Mutating a nanobody against a DUF4440 domain-containing protein

The target is a DUF4440 domain-containing protein from Actinomycetes: MFEEIQEKYREAFNSGDVDALLDNYAQHGLTVVEPGVALSRSDDLREAMVTYFAEAKPRTDYEFVHTYVAGDVALVVTEWSLEEQGPDGGRETQRGRATDVLVREQDGKWRFAVDNRFGSR

The starting nanobody, numbered sequentially along its chain, is: QVQLQESGGGLVQAGGSLRLSCAASGYSLSLPPMAWYRQAPGKEREFVAAIRLSGITNYADSVKGRFTISRDNAKNTVYLQMNSLKPEDTAVYYCAAENPLSLLGYDYWGQGTQVTVSS

A model of the two together, with the target as the first chain:
Amino acid sequence: MFEEIQEKYREAFNSGDVDALLDNYAQHGLTVVEPGVALSRSDDLREAMVTYFAEAKPRTDYEFVHTYVAGDVALVVTEWSLEEQGPDGGRETQRGRATDVLVREQDGKWRFAVDNRFGSR
Amino acid sequence: QVQLQESGGGLVQAGGSLRLSCAASGYSLSLPPMAWYRQAPGKEREFVAAIRLSGITNYADSVKGRFTISRDNAKNTVYLQMNSLKPEDTAVYYCAAENPLSLLGYDYWGQGTQVTVSS
């Protein structure tokens, strides 16, 4: 069930396909960018994503930890890795645990309502 | 597309003060995470101060209590107030900005402004 949405996210992310990545988000879905700070879908976020993919050339992977489903709402816990190119041209890998909220929309598809790569931090 | 321009550097006597400015343009988000770094001749570039989207600030130990980073959202400008300057503070000061989606550090850099502190 959530393998499909998570693989779709990973594939879009790793190919740098910003529009495909954004399609994984609910209409008012949030991306947490710092503990306590989230951005919603906007032209500004899209442009930030385009720039990020062009410059950092990021690559992500994940493993499921826990999945909780309550009707049309889910909490999905993953452990993720993120490889990025830094300002000096070297590549470094960060790891973390995400606590994501997904919703099942009227078309029957699960989408990210809150994409929170910082977990409980 | 993102451009950073530092200003406010110059020559100052030890014990004096300067305020550096960094104007950001071409950013789609109003206020990116921003930082100041410095590089003295023959040394590696070193962290000075940072301000996050949340407003949280961080300082290098060598400048705590003397330097203050702040931002003006209306002007898309970040400042570094430098008080009680020492000859050891002599360096080219660089403004840096981070794409908020990146976890590694600052992707955009200004050209730098020279600060010289005479004894």
């Amino acid at each position: 069930m959530f393998e499909e949405i998570q693989e779709k996210y990973r594939e879009a992310f790793n190919s740098g396909d910003v529009d495909a990545l954004l399609d994984n988000y609910a209409q008012h879905g949030l991306t947490v960018v710092e503990p306590g700070v989230a951005l919603s879908r906007s032209d500004d976020l899209r442009e930030a994503m385009v720039t990020y993919f062009a410059e950092a050339k990021p690559r992500t992977d994940y493993e499921f930890v826990h999945t909780y489903v309550a009707g049309d709402v889910a909490l999905v816990v993953t452990e993720w890795s993120l490889e990025e190119q830094g300002p000096d041209g070297g590549r470094e890998t960060q790891r973390g645990r995400a606590t994501d909220v997904l919703v099942r929309e009227q078309d029957g598809k699960w989408r990210f309502a809150v994409d929170n790569r910082f977990g409980s931090r | 597309q993102v451009q950073l321009q530092e200003s406010g550097g110059g020559l100052v006597q030890a014990g004096g003060s300067l305020r550096l400015s960094c104007a950001a343009s071409g950013y789609s988000l109003s206020l990116p995470p921003m930082a100041w770094y410095r590089q003295a001749p023959g040394k590696e570039r070193e962290f000075v101060a940072a301000i996050r989207l949340s407003g949280i600030t961080n300082y290098a130990d060598s400048v705590k209590g003397r330097f203050t980073i702040s931002r003006d959202n209306a002007k898309n400008t970040v400042y570094l107030q430098m008080n009680s300057l020492k000859p050891e503070d002599t360096a080219v000061y660089y403004c840096a900005a981070e794409n908020p989606l990146s976890l590694l550090g600052y992707d955009y850099w200004g050209q730098g402004t020279q600060v010289t502190v005479s004894s």

All structures and binding changes described here are a computational model's predictions, not laboratory observations.

Step 1 makes p.Ser54Phe in the binder's CDR2, where Ser54 hydrogen-bonds to target Glu34 through both backbone and side chain. By the prediction, the mutation appears to compromise binding severely, so the start remains the working design. The variant cannot be placed reliably on the target. Phenylalanine lacks serine's hydroxyl, and its ring may be too bulky this close to Glu34.

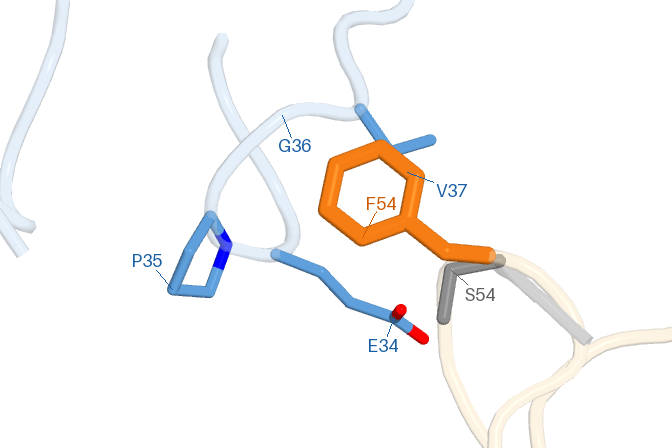
The p.Ser54Phe variant laid onto the earlier pose near target Glu34 and Val37, with the old side chain gray, the new one orange and target residues blue. The close-ups each come from a single predicted structure, whose polar contacts are dashed; the text follows the consensus of the predictions, so the two can differ.

Step 2 changes CDR3 by p.Asp107His. Binder Asp107 sits near target Glu55, which is also negatively charged. What follows is an enhancement of predicted binding, and the mutation is kept. His107 rests against target Pro87, so the gain probably reflects relief from charge repulsion, perhaps helped by the new packing.

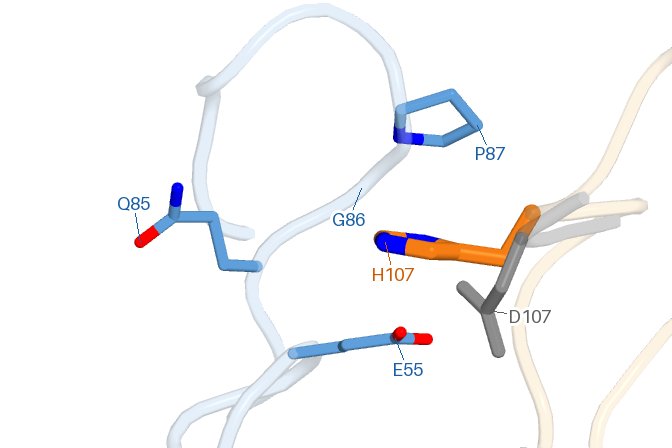
Binder p.Asp107His beside target Glu55 and Pro87.

Step 3 pairs p.Pro32Leu in CDR1 with p.Leu104Ser in CDR3. Pro32 has no lasting target contact, while Leu104 lies against target Glu84 and Glu92, its backbone hydrogen-bonded to Glu84. With these mutations, the working design is predicted to be outperformed, and both carry forward. Leu32 makes no lasting contact either. Ser104 keeps Glu84 but leaves Glu92, and binder Leu29 loses touch with target Ala48. A small polar residue may suit this acidic patch, but replacing proline could also alter CDR1, so the credit cannot be assigned.

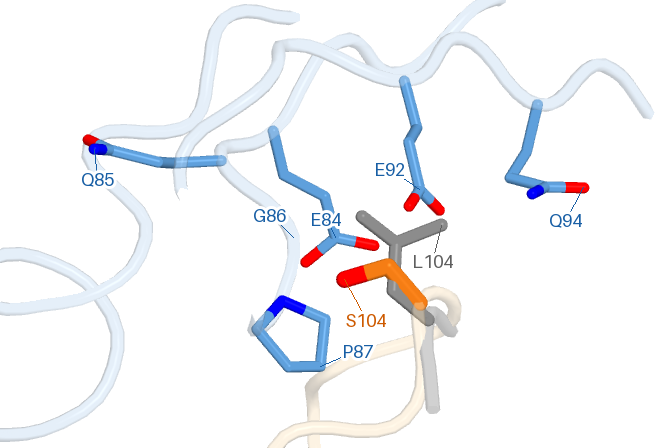
Binder p.Leu104Ser near target Glu84 and Glu92.

Step 4 combines p.Leu101Ser and p.Tyr108Phe in CDR3. Leu101 nestles against target Ala48, Met49 and Tyr52, with a backbone hydrogen bond to Arg117. Binder Tyr108 touches and hydrogen-bonds to target Glu55. The predicted call is sharply reduced binding, and the pair is dropped. No dependable pose emerges. Losing leucine's nonpolar bulk, tyrosine's hydroxyl or both could be responsible.

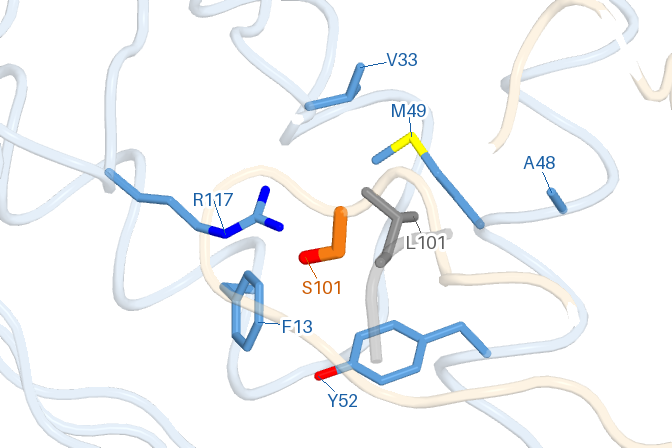
Binder p.Leu101Ser among target Ala48, Met49, Tyr52 and Arg117.

Step 5 makes p.Arg52Asn in CDR2 and p.Pro100Val in CDR3. Arg52 only grazes target Glu34 in the working design, and Pro100 contacts target Val33 and Ala48. As modelled, the pair appears neutral for binding and is not kept. Asn52 hydrogen-bonds to Glu34, while Val100 retains only Val33. Elsewhere, binder His107 gains contact with target Gln85 and Gly86, but binder Ser54 loses its backbone bond to Glu34. Such gains and losses may cancel.

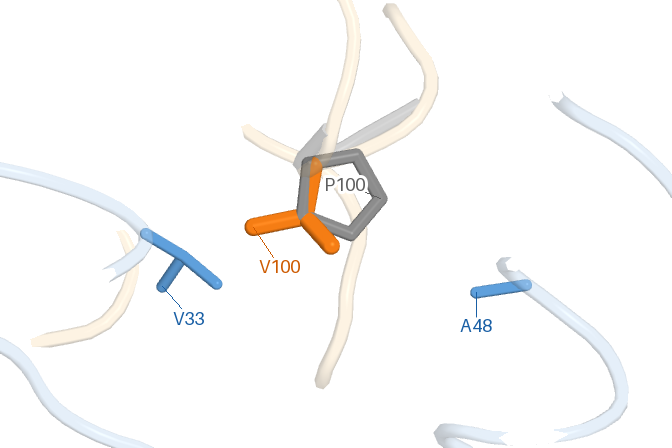
Binder p.Pro100Val next to target Val33 and Ala48.

Step 6 changes CDR3 by p.Ser102Thr and p.Leu103Asn. Ser102 touches target Tyr52 and hydrogen-bonds to Glu84. Binder Leu103 covers target Trp80, Leu82, Gln94, Arg117 and Phe118, its backbone bonded to Glu84. What follows is no net effect on predicted binding, so the working design stands. Thr102 behaves like serine. Asn103 gives up most of leucine's packing, but its backbone bonds to both Glu84 and Gln94, which may compensate.

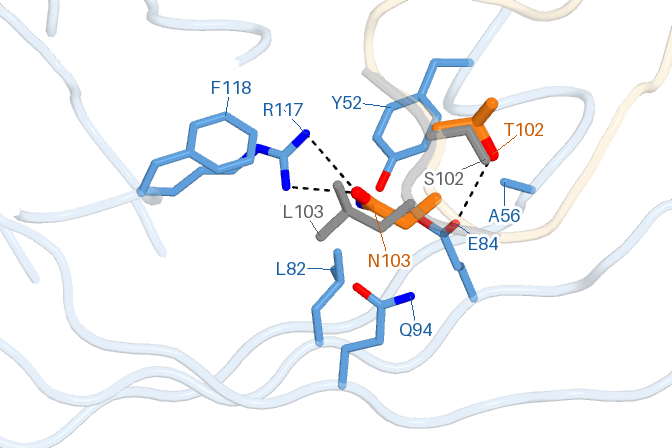
Binder p.Ser102Thr and p.Leu103Asn with target Tyr52, Glu84 and Gln94.

Step 7 makes p.Leu103Thr alone, replacing the same leucine on the target patch around Trp80 and Phe118. If it goes ahead, the working design is expected to be matched as a binder, so leucine stays. Thr103 loses the packing but adds a side-chain hydrogen bond to target Glu84. Leucine's broad contact seems exchangeable for polar bonding here, a reminder that a residue with many neighbours need not be essential.

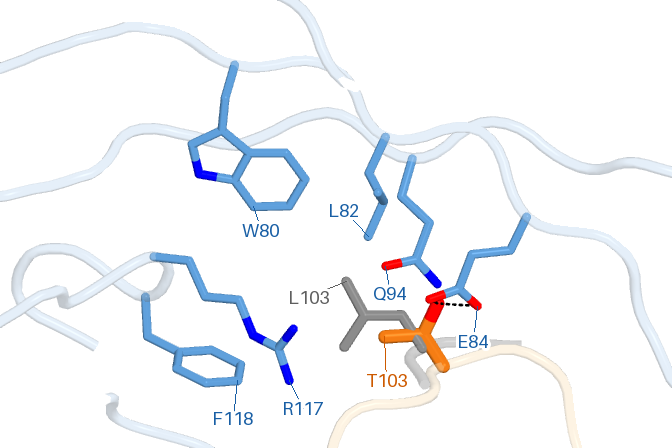
Binder p.Leu103Thr facing target Trp80, Glu84 and Phe118.

Step 8 brings p.Ser28Thr in CDR1 and p.Asn58Asp in CDR2. Ser28 now just brushes target Asp44, and Asn58 has no persistent partner on the target. The predicted call is enhanced binding, and both join the working design. Thr28 hydrogen-bonds to the Asp44 backbone and leans on target Asp44 and Glu47, while binder Leu53 picks up target Val37. Asp58 stays out of steady contact. Threonine's branching may hold its hydroxyl in place, although its effect is not separated from that of Asp58.

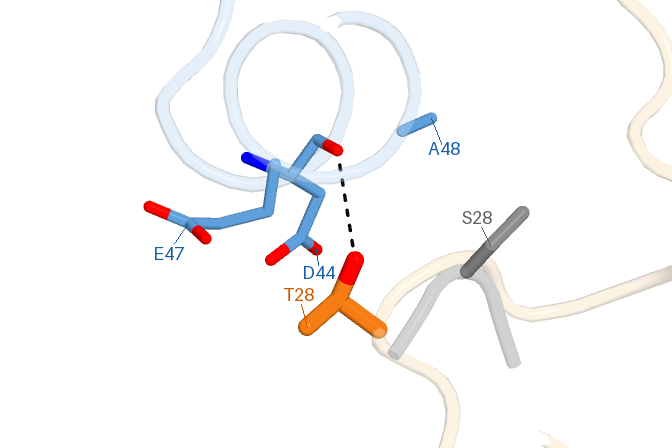
Binder p.Ser28Thr alongside target Asp44, Glu47 and Ala48.

Step 9 makes p.Ser104Leu and p.His107Phe. Ser104 hydrogen-bonds to target Glu84 through backbone and side chain, while His107 bonds to the backbone of target Gln85 and lies over Gly86 and Pro87. By the computation, binding appears unchanged, and neither is adopted. Both side-chain hydrogen bonds give way to packing: Leu104 meets target Glu84, Gln85 and Glu92, and Phe107 meets target Glu55, Gly86 and Pro87. The trade seems roughly even.

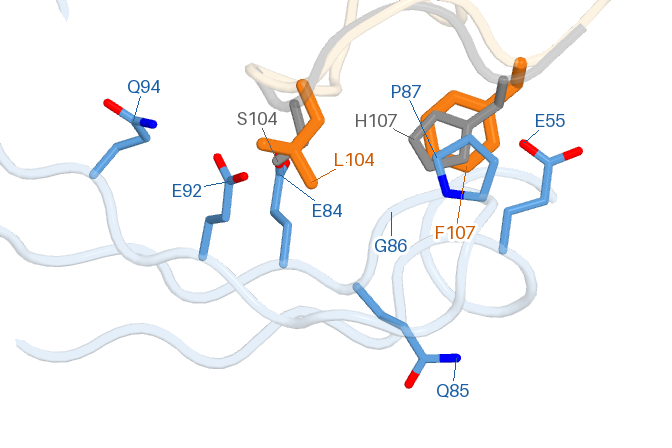
Binder p.Ser104Leu and p.His107Phe around target Glu55, Glu84, Pro87 and Glu92.

Step 10 changes the binder by p.Arg52Lys and p.His107Asp. Arg52 scarcely reaches target Glu34, and His107 engages target Gln85 through Pro87. The predicted consequence is impaired binding, so the working design is retained. Lys52 settles against Glu34, but Asp107 keeps only a glancing contact with Pro87. Returning a negative charge to this acidic neighbourhood is the likelier cause, since step 2 tests the opposite exchange alone.

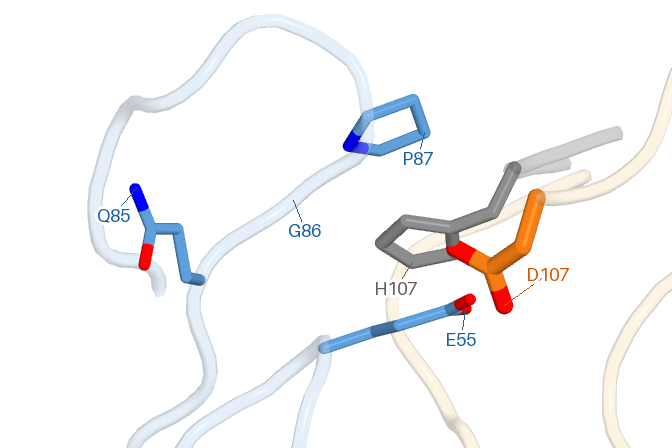
Binder p.His107Asp near target Glu55, Gln85 and Pro87.

Step 11 makes p.Glu98Ala in CDR3, where Glu98 has no sustained contact with the target. With this mutation, the working design is expected to be surpassed as a binder, and Ala98 carries forward. Alanine has no sustained contact either, so contacts do not explain the result. Removing a negative charge may ease the approach to an acidic surface, or change how the loop sits.

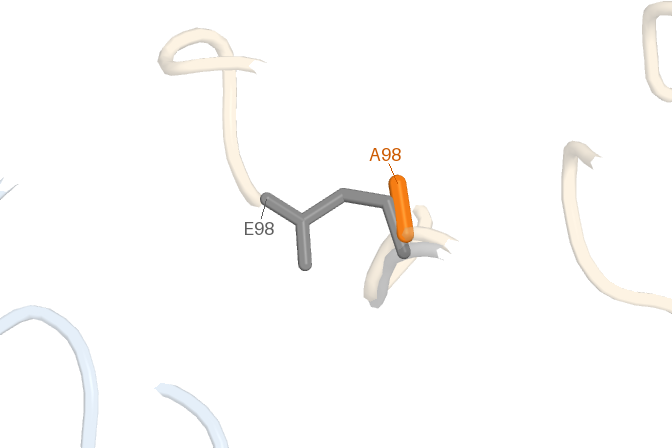
Binder p.Glu98Ala, with no target residue close enough to draw.

Step 12 pairs p.Leu101Trp with p.Tyr108Lys. Leu101 sits against the target's helical residues Leu45, Ala48, Met49 and Tyr52, and Tyr108 hydrogen-bonds to target Glu55. The predicted call is reduced binding, and both are discarded. Trp101 keeps leucine's partners, reaches target Thr31 and bonds to the Leu45 backbone, while Lys108 forms a salt bridge with Glu55. However, binder Thr28 loses its bond to target Asp44, and binder Leu29 leaves target Leu39 and Ala48. The large indole may push CDR1 away, or lysine may be a poor substitute for the tyrosine ring.

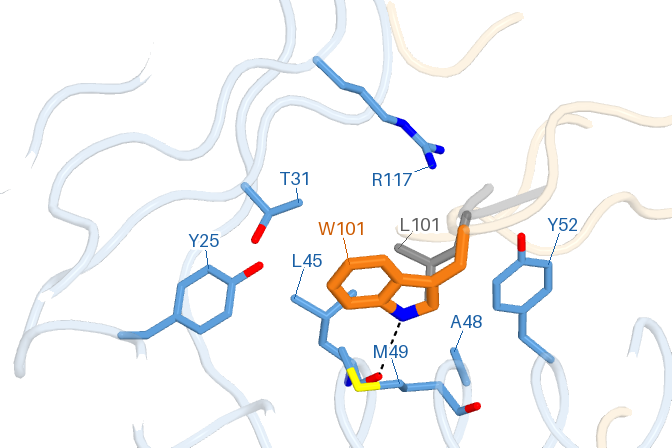
Binder p.Leu101Trp among target Thr31, Leu45, Met49 and Tyr52.

Step 13 makes p.Asn99Tyr and p.Tyr108Asn in CDR3. Asn99 hydrogen-bonds to the backbone of target Ala48 and touches Tyr52, while binder Tyr108 holds target Glu55. As modelled, the pair appears to compromise binding and is set aside. Tyr99 lies against Tyr52 and Glu55 without the Ala48 bond, Asn108 makes no stable contact, and CDR1's contacts rearrange. Asparagine is probably too short to reach Glu55, though either mutation could account for the loss.

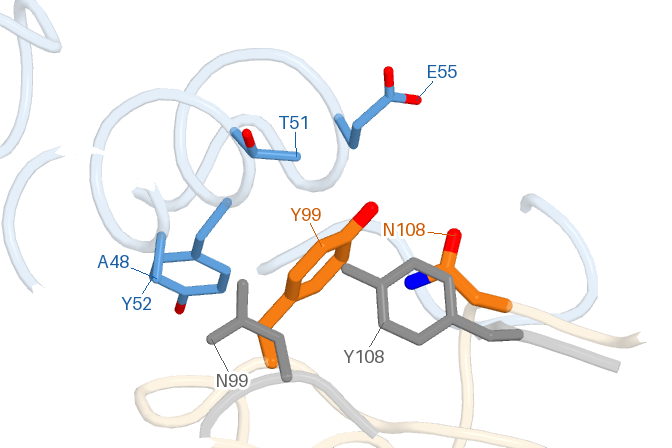
Binder p.Asn99Tyr and p.Tyr108Asn beside target Ala48, Tyr52 and Glu55.

Step 14 changes the binder by p.Ser102Thr alone, at the serine that touches target Tyr52 and hydrogen-bonds to Glu84. No net effect on binding is predicted to follow, and serine stays. Thr102 preserves both interactions, although binder Thr28 and His107 lose their bonds to the target backbone. The extra methyl group seems tolerated without adding anything.

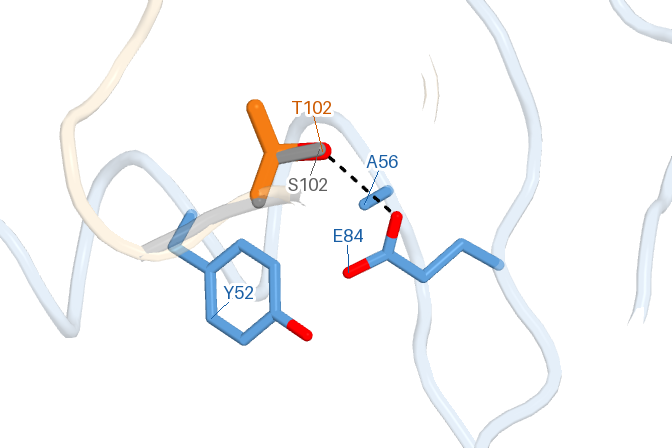
Binder p.Ser102Thr with target Tyr52, Ala56 and Glu84.

Step 15 makes p.Ser102Ile, replacing that same partner of target Tyr52 and Glu84 with a nonpolar residue. If it goes ahead, the working design is predicted to be equalled in binding, so nothing changes. Ile102 loses the Glu84 bond but contacts target Ala56 as well as Tyr52. The hydroxyl looks dispensable, perhaps because added packing replaces it.

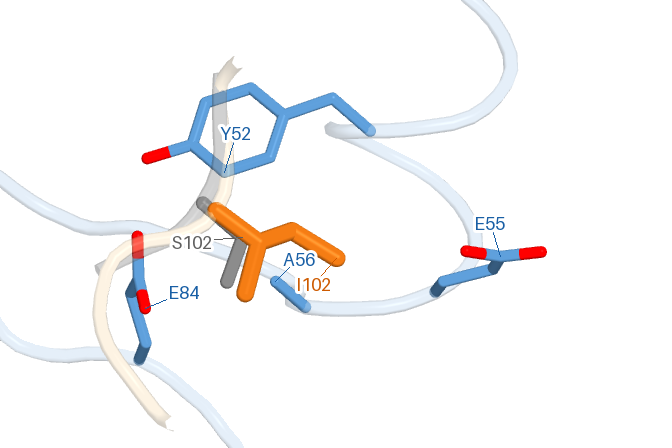
Binder p.Ser102Ile near target Tyr52, Ala56 and Glu84.

Step 16 combines p.Asn99Asp and p.Leu101Phe. Asn99 bonds to the backbone of target Ala48, and Leu101 covers the target helix from Leu45 to Tyr52. The predicted call is essentially unchanged binding, and the pair is not kept. Asp99 loses the Ala48 bond and puts a negative charge near target Glu55, whereas Phe101 keeps leucine's contacts and adds target Val33. Extra packing may offset the repulsion, or both effects may be small.

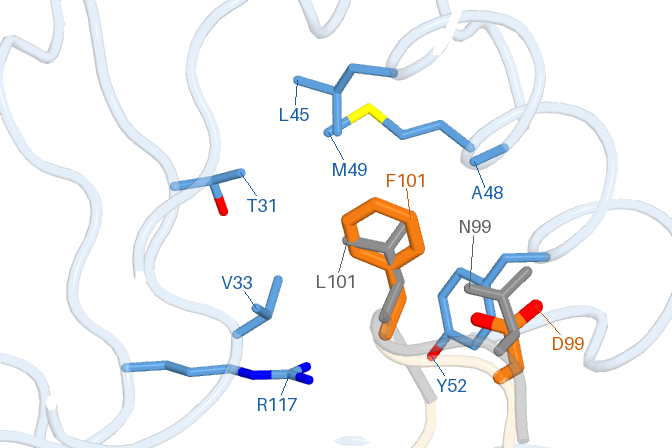
Binder p.Asn99Asp and p.Leu101Phe with target Val33, Ala48 and Tyr52.

Step 17 makes p.Leu103Tyr and p.Ser104Asn. Leu103 occupies the target patch around Trp80 and Phe118, and Ser104 touches and hydrogen-bonds to target Glu84. By the prediction, the pair appears to weaken binding, and it is dropped. Tyr103 keeps leucine's contacts and adds a hydrogen bond to target Arg117. Asn104 reaches target Gly86 but lacks serine's side-chain bond to Glu84, and binder His107 loses its bond to target Gln85. The larger residues may unsettle this stretch of CDR3, though the contacts give no clear answer.

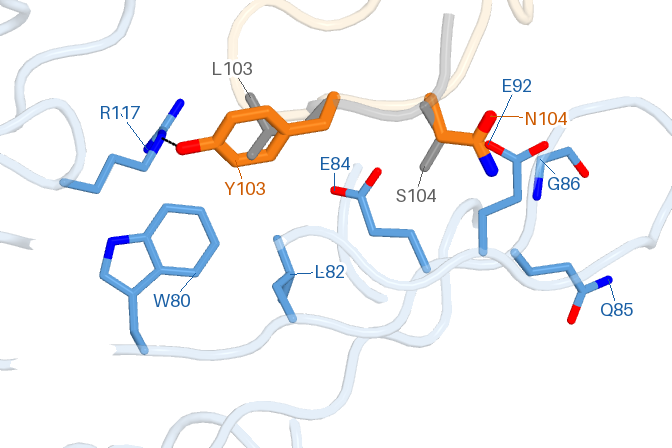
Binder p.Leu103Tyr and p.Ser104Asn near target Trp80, Glu84 and Arg117.

The best design overall is the working design from step 11, carrying p.Ser28Thr, p.Pro32Leu, p.Asn58Asp, p.Glu98Ala, p.Leu104Ser and p.Asp107His. It is predicted to bind far better than the start, with a confidently modelled interface. Its sequence is: QVQLQESGGGLVQAGGSLRLSCAASGYTLSLLPMAWYRQAPGKEREFVAAIRLSGITDYADSVKGRFTISRDNAKNTVYLQMNSLKPEDTAVYYCAAANPLSLSGYHYWGQGTQVTVSS

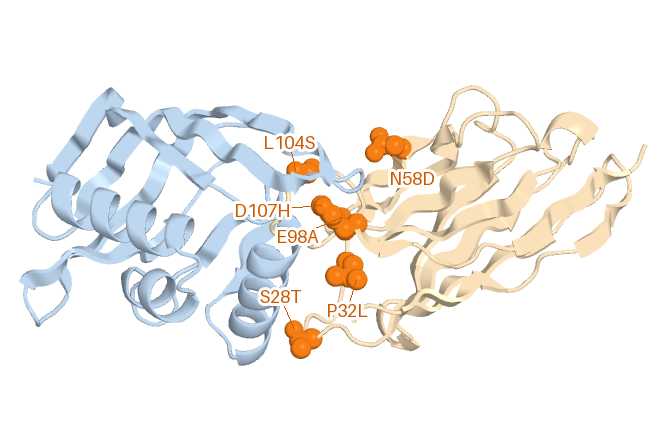
The whole final complex, with the target pale blue, the binder pale orange and side chains that differ from the start as orange spheres.

The predictions favor a binder whose CDR3 carries most of the interface and brings little negative charge to this glutamate-rich site. The clearest evidence comes from alanine at binder position 98 and histidine at 107, each tested alone. Threonine at 28, against target Asp44, and serine at 104, against target Glu84, also belong to favored designs, but share their credit with Asp58 and Leu32 respectively.

Along the target helix, the predictions favor a hydrophobic residue at binder position 101, leucine or possibly phenylalanine, with Asn99 bonding to the target backbone and Tyr108 meeting target Glu55. Every variant lacking Tyr108 fares worse, though each also carries another mutation. In CDR2, they favor the small, hydrogen-bonding Ser54 beside target Glu34. There is more freedom at binder position 102, which accepts serine, threonine or isoleucine, and at 103, where threonine or asparagine can stand in for leucine.

The changes to avoid in the binder, on these predictions, are phenylalanine at 54, acidic residues at 98 and 107, serine or tryptophan at 101 or tyrosine at 99 combined with the loss of Tyr108, and tyrosine at 103 together with asparagine at 104.